The target is a bacterial glutaredoxin domain-containing protein.

Target sequence: MEPQNIRLFVKTGCGWCDAAEEWLAEHDIKYATINVSHDAKSFREMQELSGQTRAPVIEIDGEILADFGPEELEEFWQELTGGK

Starting nanobody, numbered sequentially rather than by an antibody scheme: EVQLVESGGGLVQPGGSLRLSCAASGFSDEFTFVIGWVRRAPGKGEELVAYLRTGNGTTWYADSVKGRFTISADISKNTAYLQMNSLRVEDTAVYYCARLVRVRGRDWSANYWGQGTLVTVSS

In silico complex, binder last:
């Protein structure tokens, strides 16, 4: 089953955030980007969802992965989709 | 306001059973997240005993409870359950329901906690 609701929280100048966006684009995955660097509400939401303040944070159909690189994102995706 | 409310704790003899419930409310999204049960015994740290990924039904159990505990959910009621069978004195703890998130690979952390329900296993 393909995930439907994907949000990626990013900070300006964040290399791991860029890597996450690259990974998502390479896999033709659609997502909403939320930049928290200039929006206190979005930063607070990222912090509340993940329990910490580091980007990137990705929410996939209600599940959260925080403070990750592409290898962790790949593994997380496989766990959610069964390898698809 | 997001809330997780546990119930079903109590006193039970070794070998007995209890079913814990965790009612979730105030989440803006569907009940499609990772729910876990964490226990804290007196003088001990926290132990994640089970979790359920409600989106795909995947479960996990700590070795200490595997084969005795079963986690499940009723999505229509926004409620998760922990069926605890063959209880032992060492299962005595306050049991917390938690929404789990993943930080840095495979580590689970909780971003929302219930207030806990006490389970006492004693003869």
């Amino acid at each position: 089953m393909e995930p439907q609701n994907i949000r990626l929280f990013v900070k300006t100048g964040c290399g791991w955030c860029d890597a996450a966006e690259e990974w998502l684009a390479e896999h033709d995955i659609k997502y909403a980007t939320i930049n928290v660097s200039h929006d206190a509400k979005s930063f607070r939401e990222m912090q509340e969802l993940s329990g910490q303040t580091r980007a990137p944070v990705i929410e996939i159909d209600g599940e959260i992965l925080a403070d990750f690189g592409p290898e962790e994102l790949e593994e997380f995706w496989q766990e959610l989709t069964g390898g698809k | 306001e997001v809330q997780l409310v546990e119930s079903g704790g109590g006193l039970v003899q070794p070998g007995g059973s209890l079913r814990l419930s965790c009612a979730a409310s105030g989440f803006s999204d569907e009940f499609t997240f990772v729910i876990g049960w964490v226990r804290r015994a007196p003088g001990k740290g926290e132990e994640l005993v089970a979790y359920l990924r409600t989106g795909n039904g995947t479960t996990w159990y700590a070795d200490s409870v595997k084969g005795r505990f079963t986690i499940s959910a009723d999505i229509s009621k926004n409620t998760a359950y922990l069926q605890m069978n063959s209880l032992r004195v060492e299962d005595t703890a306050v049991y917390y329901c938690a929404r789990l998130v993943r930080v840095r690979g495979r580590d689970w952390s909780a971003n929302y906690w219930g207030q806990g329900t006490l389970v006492t296993v004693s003869s």

All structures and binding effects here are computed from modelled interfaces, not measured.

## Variant 1: position 56

What does p.Asn56Leu, in the binder's CDR2, do to the starting design?

Result: Predicted binding is stronger, and this variant becomes the template for further mutations. Asn56 only grazes the target's helical residues Glu79 and Leu80, whereas leucine rests against Leu80. A nonpolar side chain probably suits that neighbour better than a polar amide does.

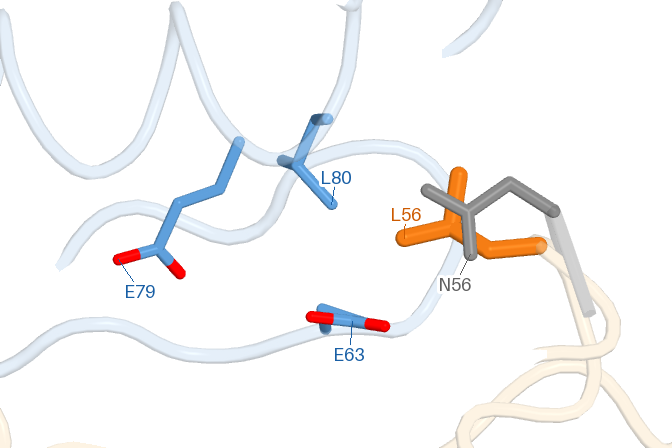
p.Asn56Leu, with the old side chain in gray, the new one in orange, and target Glu63, Glu79 and Leu80 in blue. Each close-up shows one of several predicted models, with close polar atoms joined by dashes; the text counts only contacts that most of the models share.

## Variant 2: position 112

How does a larger ring in CDR3, p.Tyr112Trp, fare?

Result: Predicted binding is about the same, so the template stays. Tyr112 brushes target Glu48, while tryptophan donates a hydrogen bond to that residue's backbone. The added bond brings no evident gain.

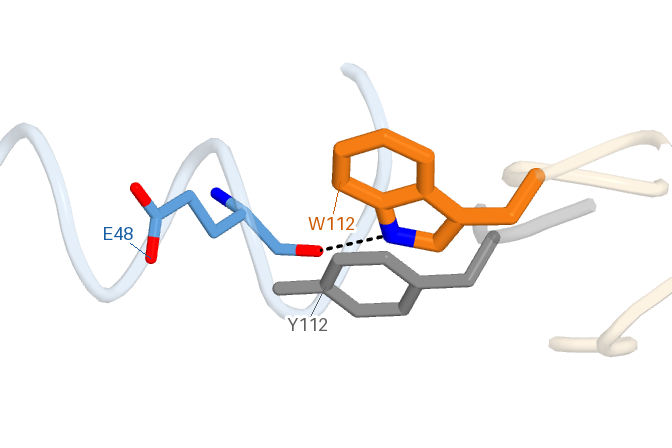
p.Tyr112Trp beside target Glu48.

## Variant 3: position 102

What happens when p.Arg102Glu reverses a charge in CDR3?

Result: The variant underperforms badly in silico and is set aside. Arg102 forms backbone-to-backbone hydrogen bonds with target Ile64 and Ala66, lies against Leu65 and Phe76, and makes a salt bridge with Glu79. The glutamate variant cannot be placed reliably, plausibly because its shorter, negative side chain gives up packing and repels Glu79.

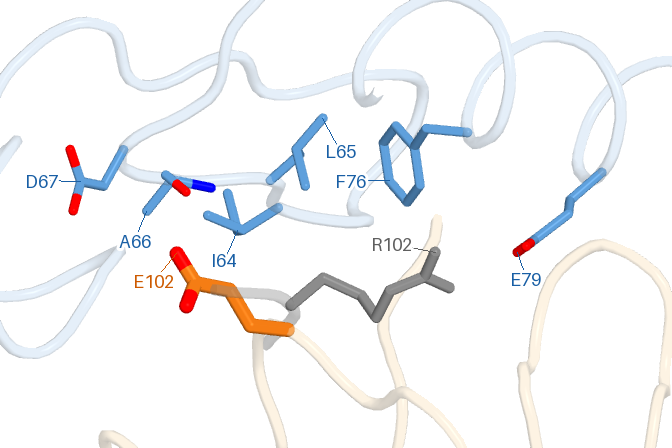
p.Arg102Glu laid onto the template's pose, with target Ile64, Leu65, Ala66, Phe76 and Glu79.

## Variant 4: position 112

Does p.Tyr112His, a smaller ring in CDR3, make a difference?

Result: It performs on a par with the template in silico, and tyrosine stays. Both rings make only glancing contact with target Glu48. Together with the tryptophan variant, this suggests that ring size matters little here.

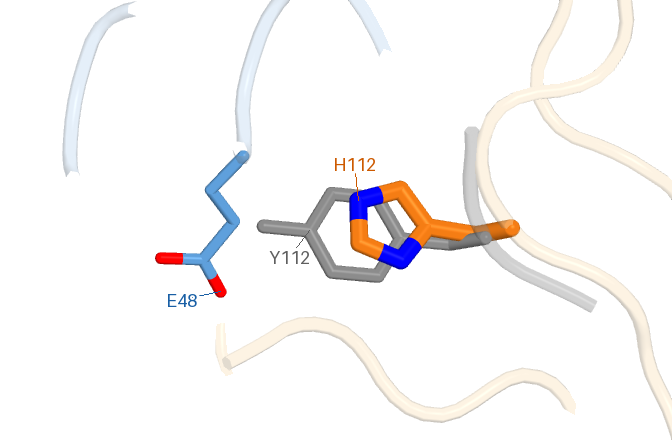
p.Tyr112His beside target Glu48.

## Variant 5: position 34

What is the effect of p.Val34Asn in CDR1?

Result: Predicted binding is far weaker, so valine is retained. Val34 sits against Glu63 on a target strand, and with asparagine no dependable binding arrangement emerges. Although glutamate is charged, its side chain has a nonpolar stem, which may suit valine better than an amide.

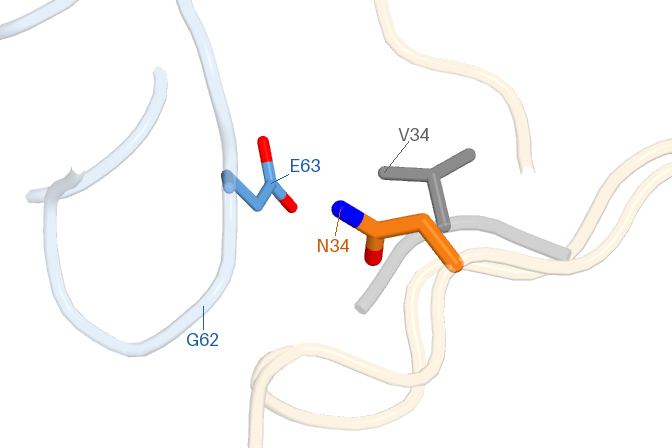
p.Val34Asn laid onto the template's pose, with target Gly62 and Glu63.

## Variant 6: position 103

How does the template respond to p.Val103Asp in CDR3?

Result: The variant is predicted to bind much more weakly and is dropped. Val103 only skims target Ser50, Ala66 and Asp67, yet aspartate leaves the binder's placement uncertain. Those light contacts hardly explain the loss; repulsion from Asp67, or the cost of shielding a charge from water, may do so.

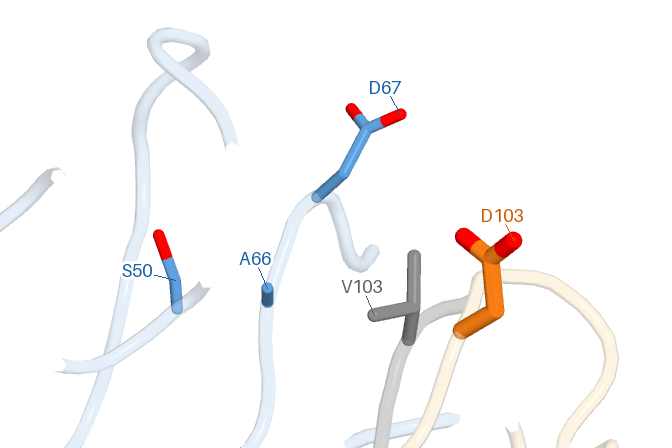
p.Val103Asp with target Ser50, Ala66 and Asp67.

## Variant 7: positions 30, 33 and 103

What if p.Val103Asp comes with p.Glu30Ser and p.Phe33Pro in CDR1?

Result: The combination underperforms the template in silico and is not kept. Position 30 has no lasting contact either way, and proline, like phenylalanine, grazes target Gly62. Asp103 retains only a faint touch on target Ala66, while binder Tyr112 settles against target Glu48. The loss is smaller than with p.Val103Asp alone, but neither CDR1 mutation can be credited individually.

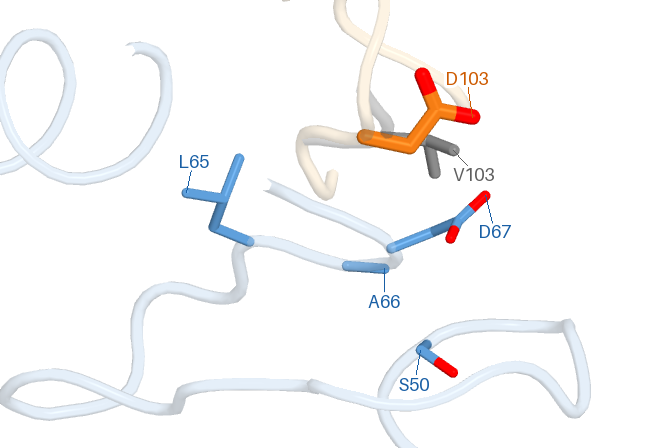
p.Val103Asp with target Ser50, Leu65, Ala66 and Asp67.

## Variant 8: positions 33, 101 and 105

What follows from p.Phe33Thr in CDR1 with p.Val101Thr and p.Gly105His in CDR3?

Result: Predicted binding is much weaker, and the template stands. In the template, Val101 leans on target Ile64, Phe33 brushes target Gly62, and Gly105 skims target Leu65 and Glu72. The variant yields no trustworthy complex. A hydroxyl beside Ile64 or the loss of glycine's flexibility could be costly, but the effects cannot be separated.

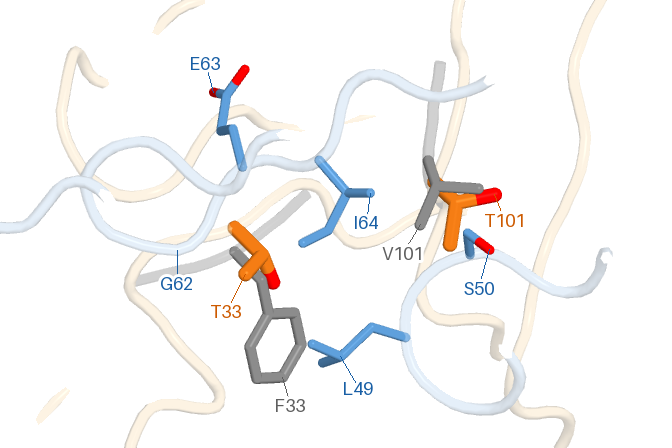
p.Val101Thr and p.Phe33Thr laid onto the template's pose, with target Leu49, Ser50, Gly62, Glu63 and Ile64.

## Variant 9: position 106

What does removing a CDR3 side chain with p.Arg106Gly do?

Result: Predicted binding is essentially unchanged, and the template keeps arginine. The salt bridge to target Glu75 disappears, glycine makes no stable contact, and binder Arg104 loses its backbone hydrogen bond with target Ala66. The contacts do not explain this tolerance, though salt bridges often add little when water competes for both charges.

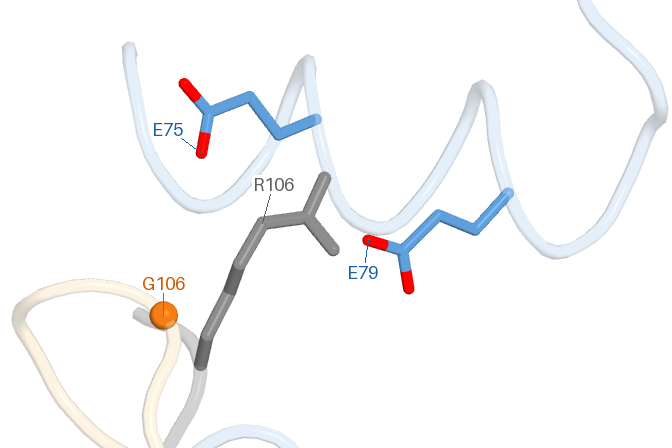
p.Arg106Gly with target Glu75 and Glu79.

## Variant 10: positions 32, 33 and 55

How do p.Thr32Leu and p.Phe33Ala in CDR1 fare alongside p.Gly55Val in CDR2?

Result: The variant outperforms the template in silico, and all three mutations are carried forward. Ala33 nestles against target Gly62 and Glu63, where phenylalanine only brushes Gly62. Leu32 gives up threonine's light contact with target residues 61 to 63, and Val55 newly grazes target Asp61.

Elsewhere, binder Arg99 moves its hydrogen bond from the backbone of target Gly62 to that of Leu49, and binder Glu30 comes near the like-charged target Glu59. A smaller residue at 33 may let CDR1 sit closer, but the gain belongs to the set.

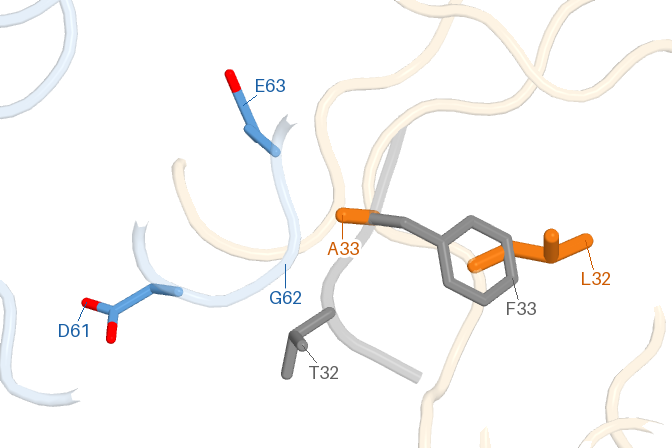
p.Phe33Ala and p.Thr32Leu with target Asp61, Gly62 and Glu63.

## Variant 11: position 102

What does a short, neutral side chain from p.Arg102Thr do in CDR3?

Result: This variant is predicted to bind far more weakly, so arginine remains. Arg102 links the target strand at Ile64 to Ala66 with helical Phe76 and Glu79, and the threonine variant has no reliable placement. Since a neutral residue fares badly too, repulsion need not be the whole explanation for glutamate: arginine's reach and positive charge probably both count.

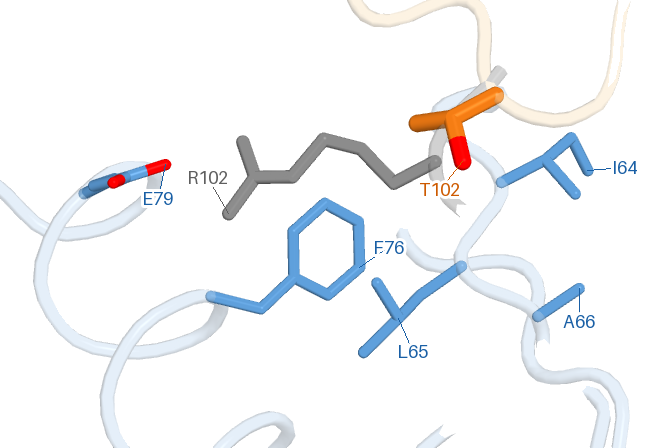
p.Arg102Thr with target Ile64, Leu65, Ala66, Phe76 and Glu79.

## Variant 12: positions 101, 102 and 112

What comes of combining p.Val101Ile, p.Arg102Tyr and p.Tyr112Phe in CDR3?

Result: The trio underperforms by a wide margin in silico and is discarded. The template has Val101 against target Ile64, Arg102 spanning strand and helix, and Tyr112 just reaching target Glu48; the variant's contacts are uncertain. Tyrosine cannot replace the salt bridge to target Glu79, which fits the other losses at 102, though the accompanying mutations may contribute.

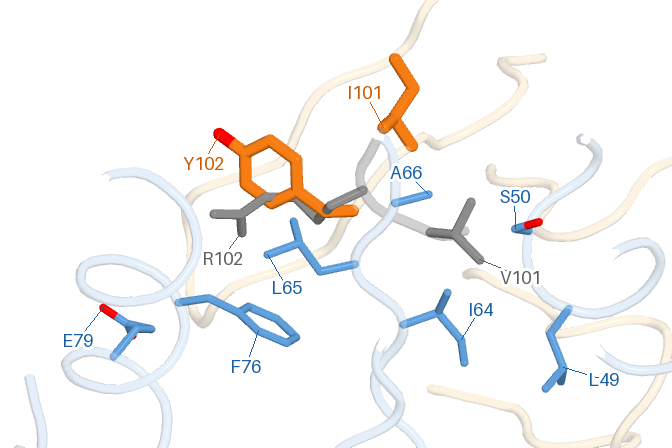
p.Arg102Tyr and p.Val101Ile with target Leu49, Ile64, Leu65, Phe76 and Glu79.

## Variant 13: positions 99, 104 and 112

How does CDR3 respond to p.Arg99Ser, p.Arg104Lys and p.Tyr112Gln together?

Result: Predicted binding is far weaker, and none is adopted. In the template, Arg99 hydrogen-bonds to the backbone of target Leu49, and Tyr112 grazes target Glu48. Binder Arg104, despite lying near the target's positive Arg54, pairs its backbone with Ala66 and both contacts and salt-bridges Asp67. No convincing complex is modelled for the variant. Serine lacks arginine's reach and lysine its broad charged head, but no single mutation can be blamed.

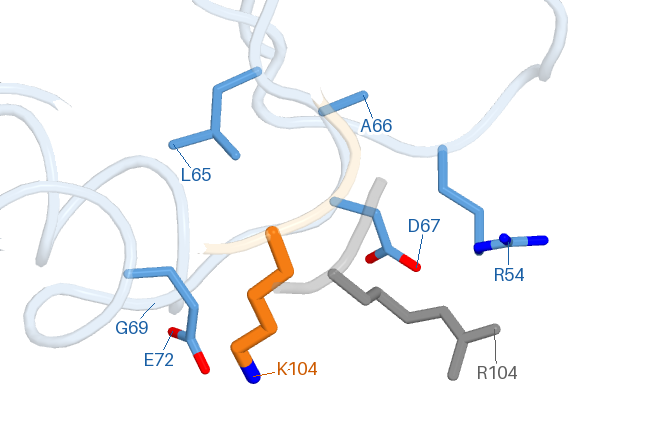
p.Arg104Lys laid onto the template's pose, with target Arg54, Ala66 and Asp67.

## Variant 14: position 30

What is the effect of p.Glu30Leu in CDR1?

Result: The variant is predicted to bind more tightly and becomes the template. Glu30 holds a negative charge near target Glu59, whereas leucine lies against Gly62 in a target loop. Relief of repulsion and the new packing probably both help.

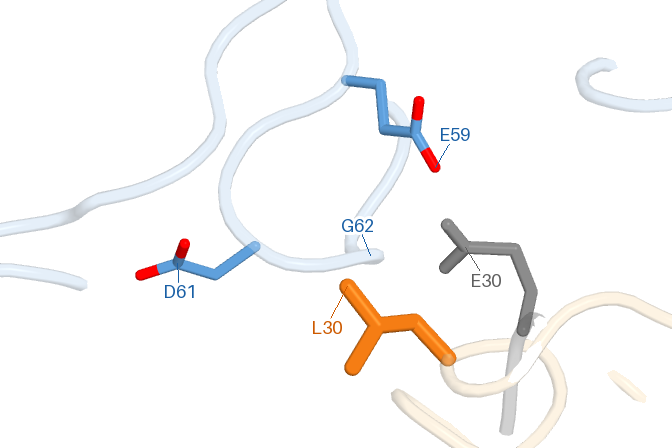
p.Glu30Leu with target Glu59, Asp61 and Gly62.

## Variant 15: position 30

What does an aromatic ring at the same site, p.Leu30Phe, do?

Result: The two designs are about level in silico, so leucine stays. Phenylalanine keeps the contact with target Gly62 and extends it to Asp61. An uncharged, nonpolar side chain seems to suffice, with no clear return on extra bulk.

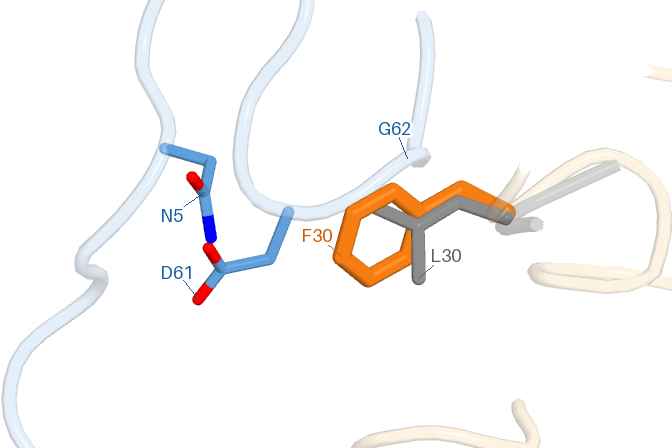
p.Leu30Phe with target Asn5, Asp61 and Gly62.

## Variant 16: position 99

How does p.Arg99Met in CDR3 compare with the template?

Result: Predicted binding is weaker, and arginine is kept. Methionine cannot donate arginine's hydrogen bond to the backbone of target Leu49 and merely brushes that residue. Binder Asn111 gains a hydrogen bond to the backbone of target Gly51, which apparently does not compensate.

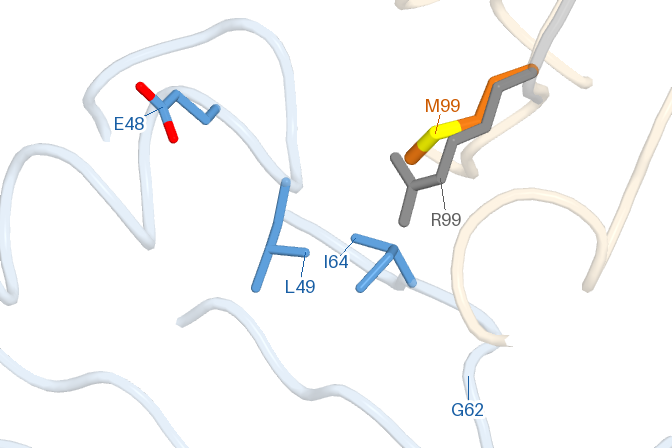
p.Arg99Met with target Glu48, Leu49, Gly62 and Ile64.

## The best design and what the target favors

Variant 14 ranks highest and is predicted to bind far more tightly than the starting nanobody, with a confidently modelled interface. It carries p.Glu30Leu, p.Thr32Leu, p.Phe33Ala, p.Gly55Val and p.Asn56Leu.

Final sequence: EVQLVESGGGLVQPGGSLRLSCAASGFSDLFLAVIGWVRRAPGKGEELVAYLRTVLGTTWYADSVKGRFTISADISKNTAYLQMNSLRVEDTAVYYCARLVRVRGRDWSANYWGQGTLVTVSS

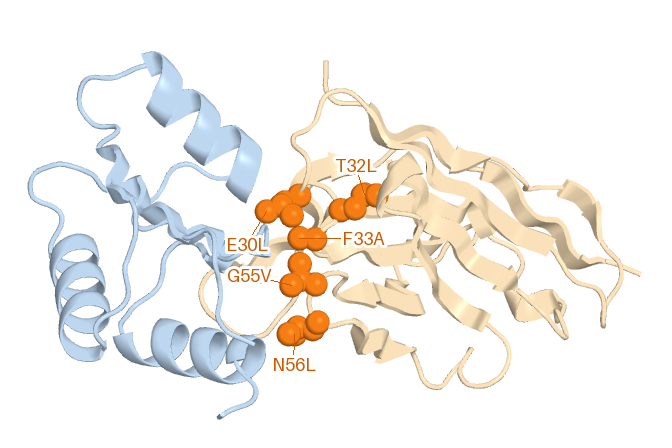
The whole final complex, with the target in pale blue, the binder in pale orange and side chains that differ from the start as orange spheres.

The predictions favor a CDR3 that pairs its backbone with the target strand at Ile64 to Ala66. The clearest preference is for arginine at binder position 102, reaching target Leu65, Phe76 and Glu79. Arginine is also favored at 99, as a hydrogen-bond donor to target Leu49, and valine over aspartate at 103. Binder Val101 and Arg104 meet target Ile64 and Asp67 respectively, but are varied only in combinations. Binder Arg53, bridging target Glu63 and Glu79, and binder Asn111, beside target Glu48 to Ser50, are untested.

Around this core, the predictions favor nonpolar binder side chains: valine at 34 against target Glu63, leucine at 56 against target Leu80, and leucine or phenylalanine at 30 against target Gly62. Binder Ala33 is favored as part of a set with Leu32 and Val55. Position 106 tolerates glycine, and 112 tolerates tryptophan or histidine.

On this acidic surface, the predictions argue against negative charges at binder positions 30, 102 and 103, against asparagine at 34, and against giving up the arginine at either 99 or 102.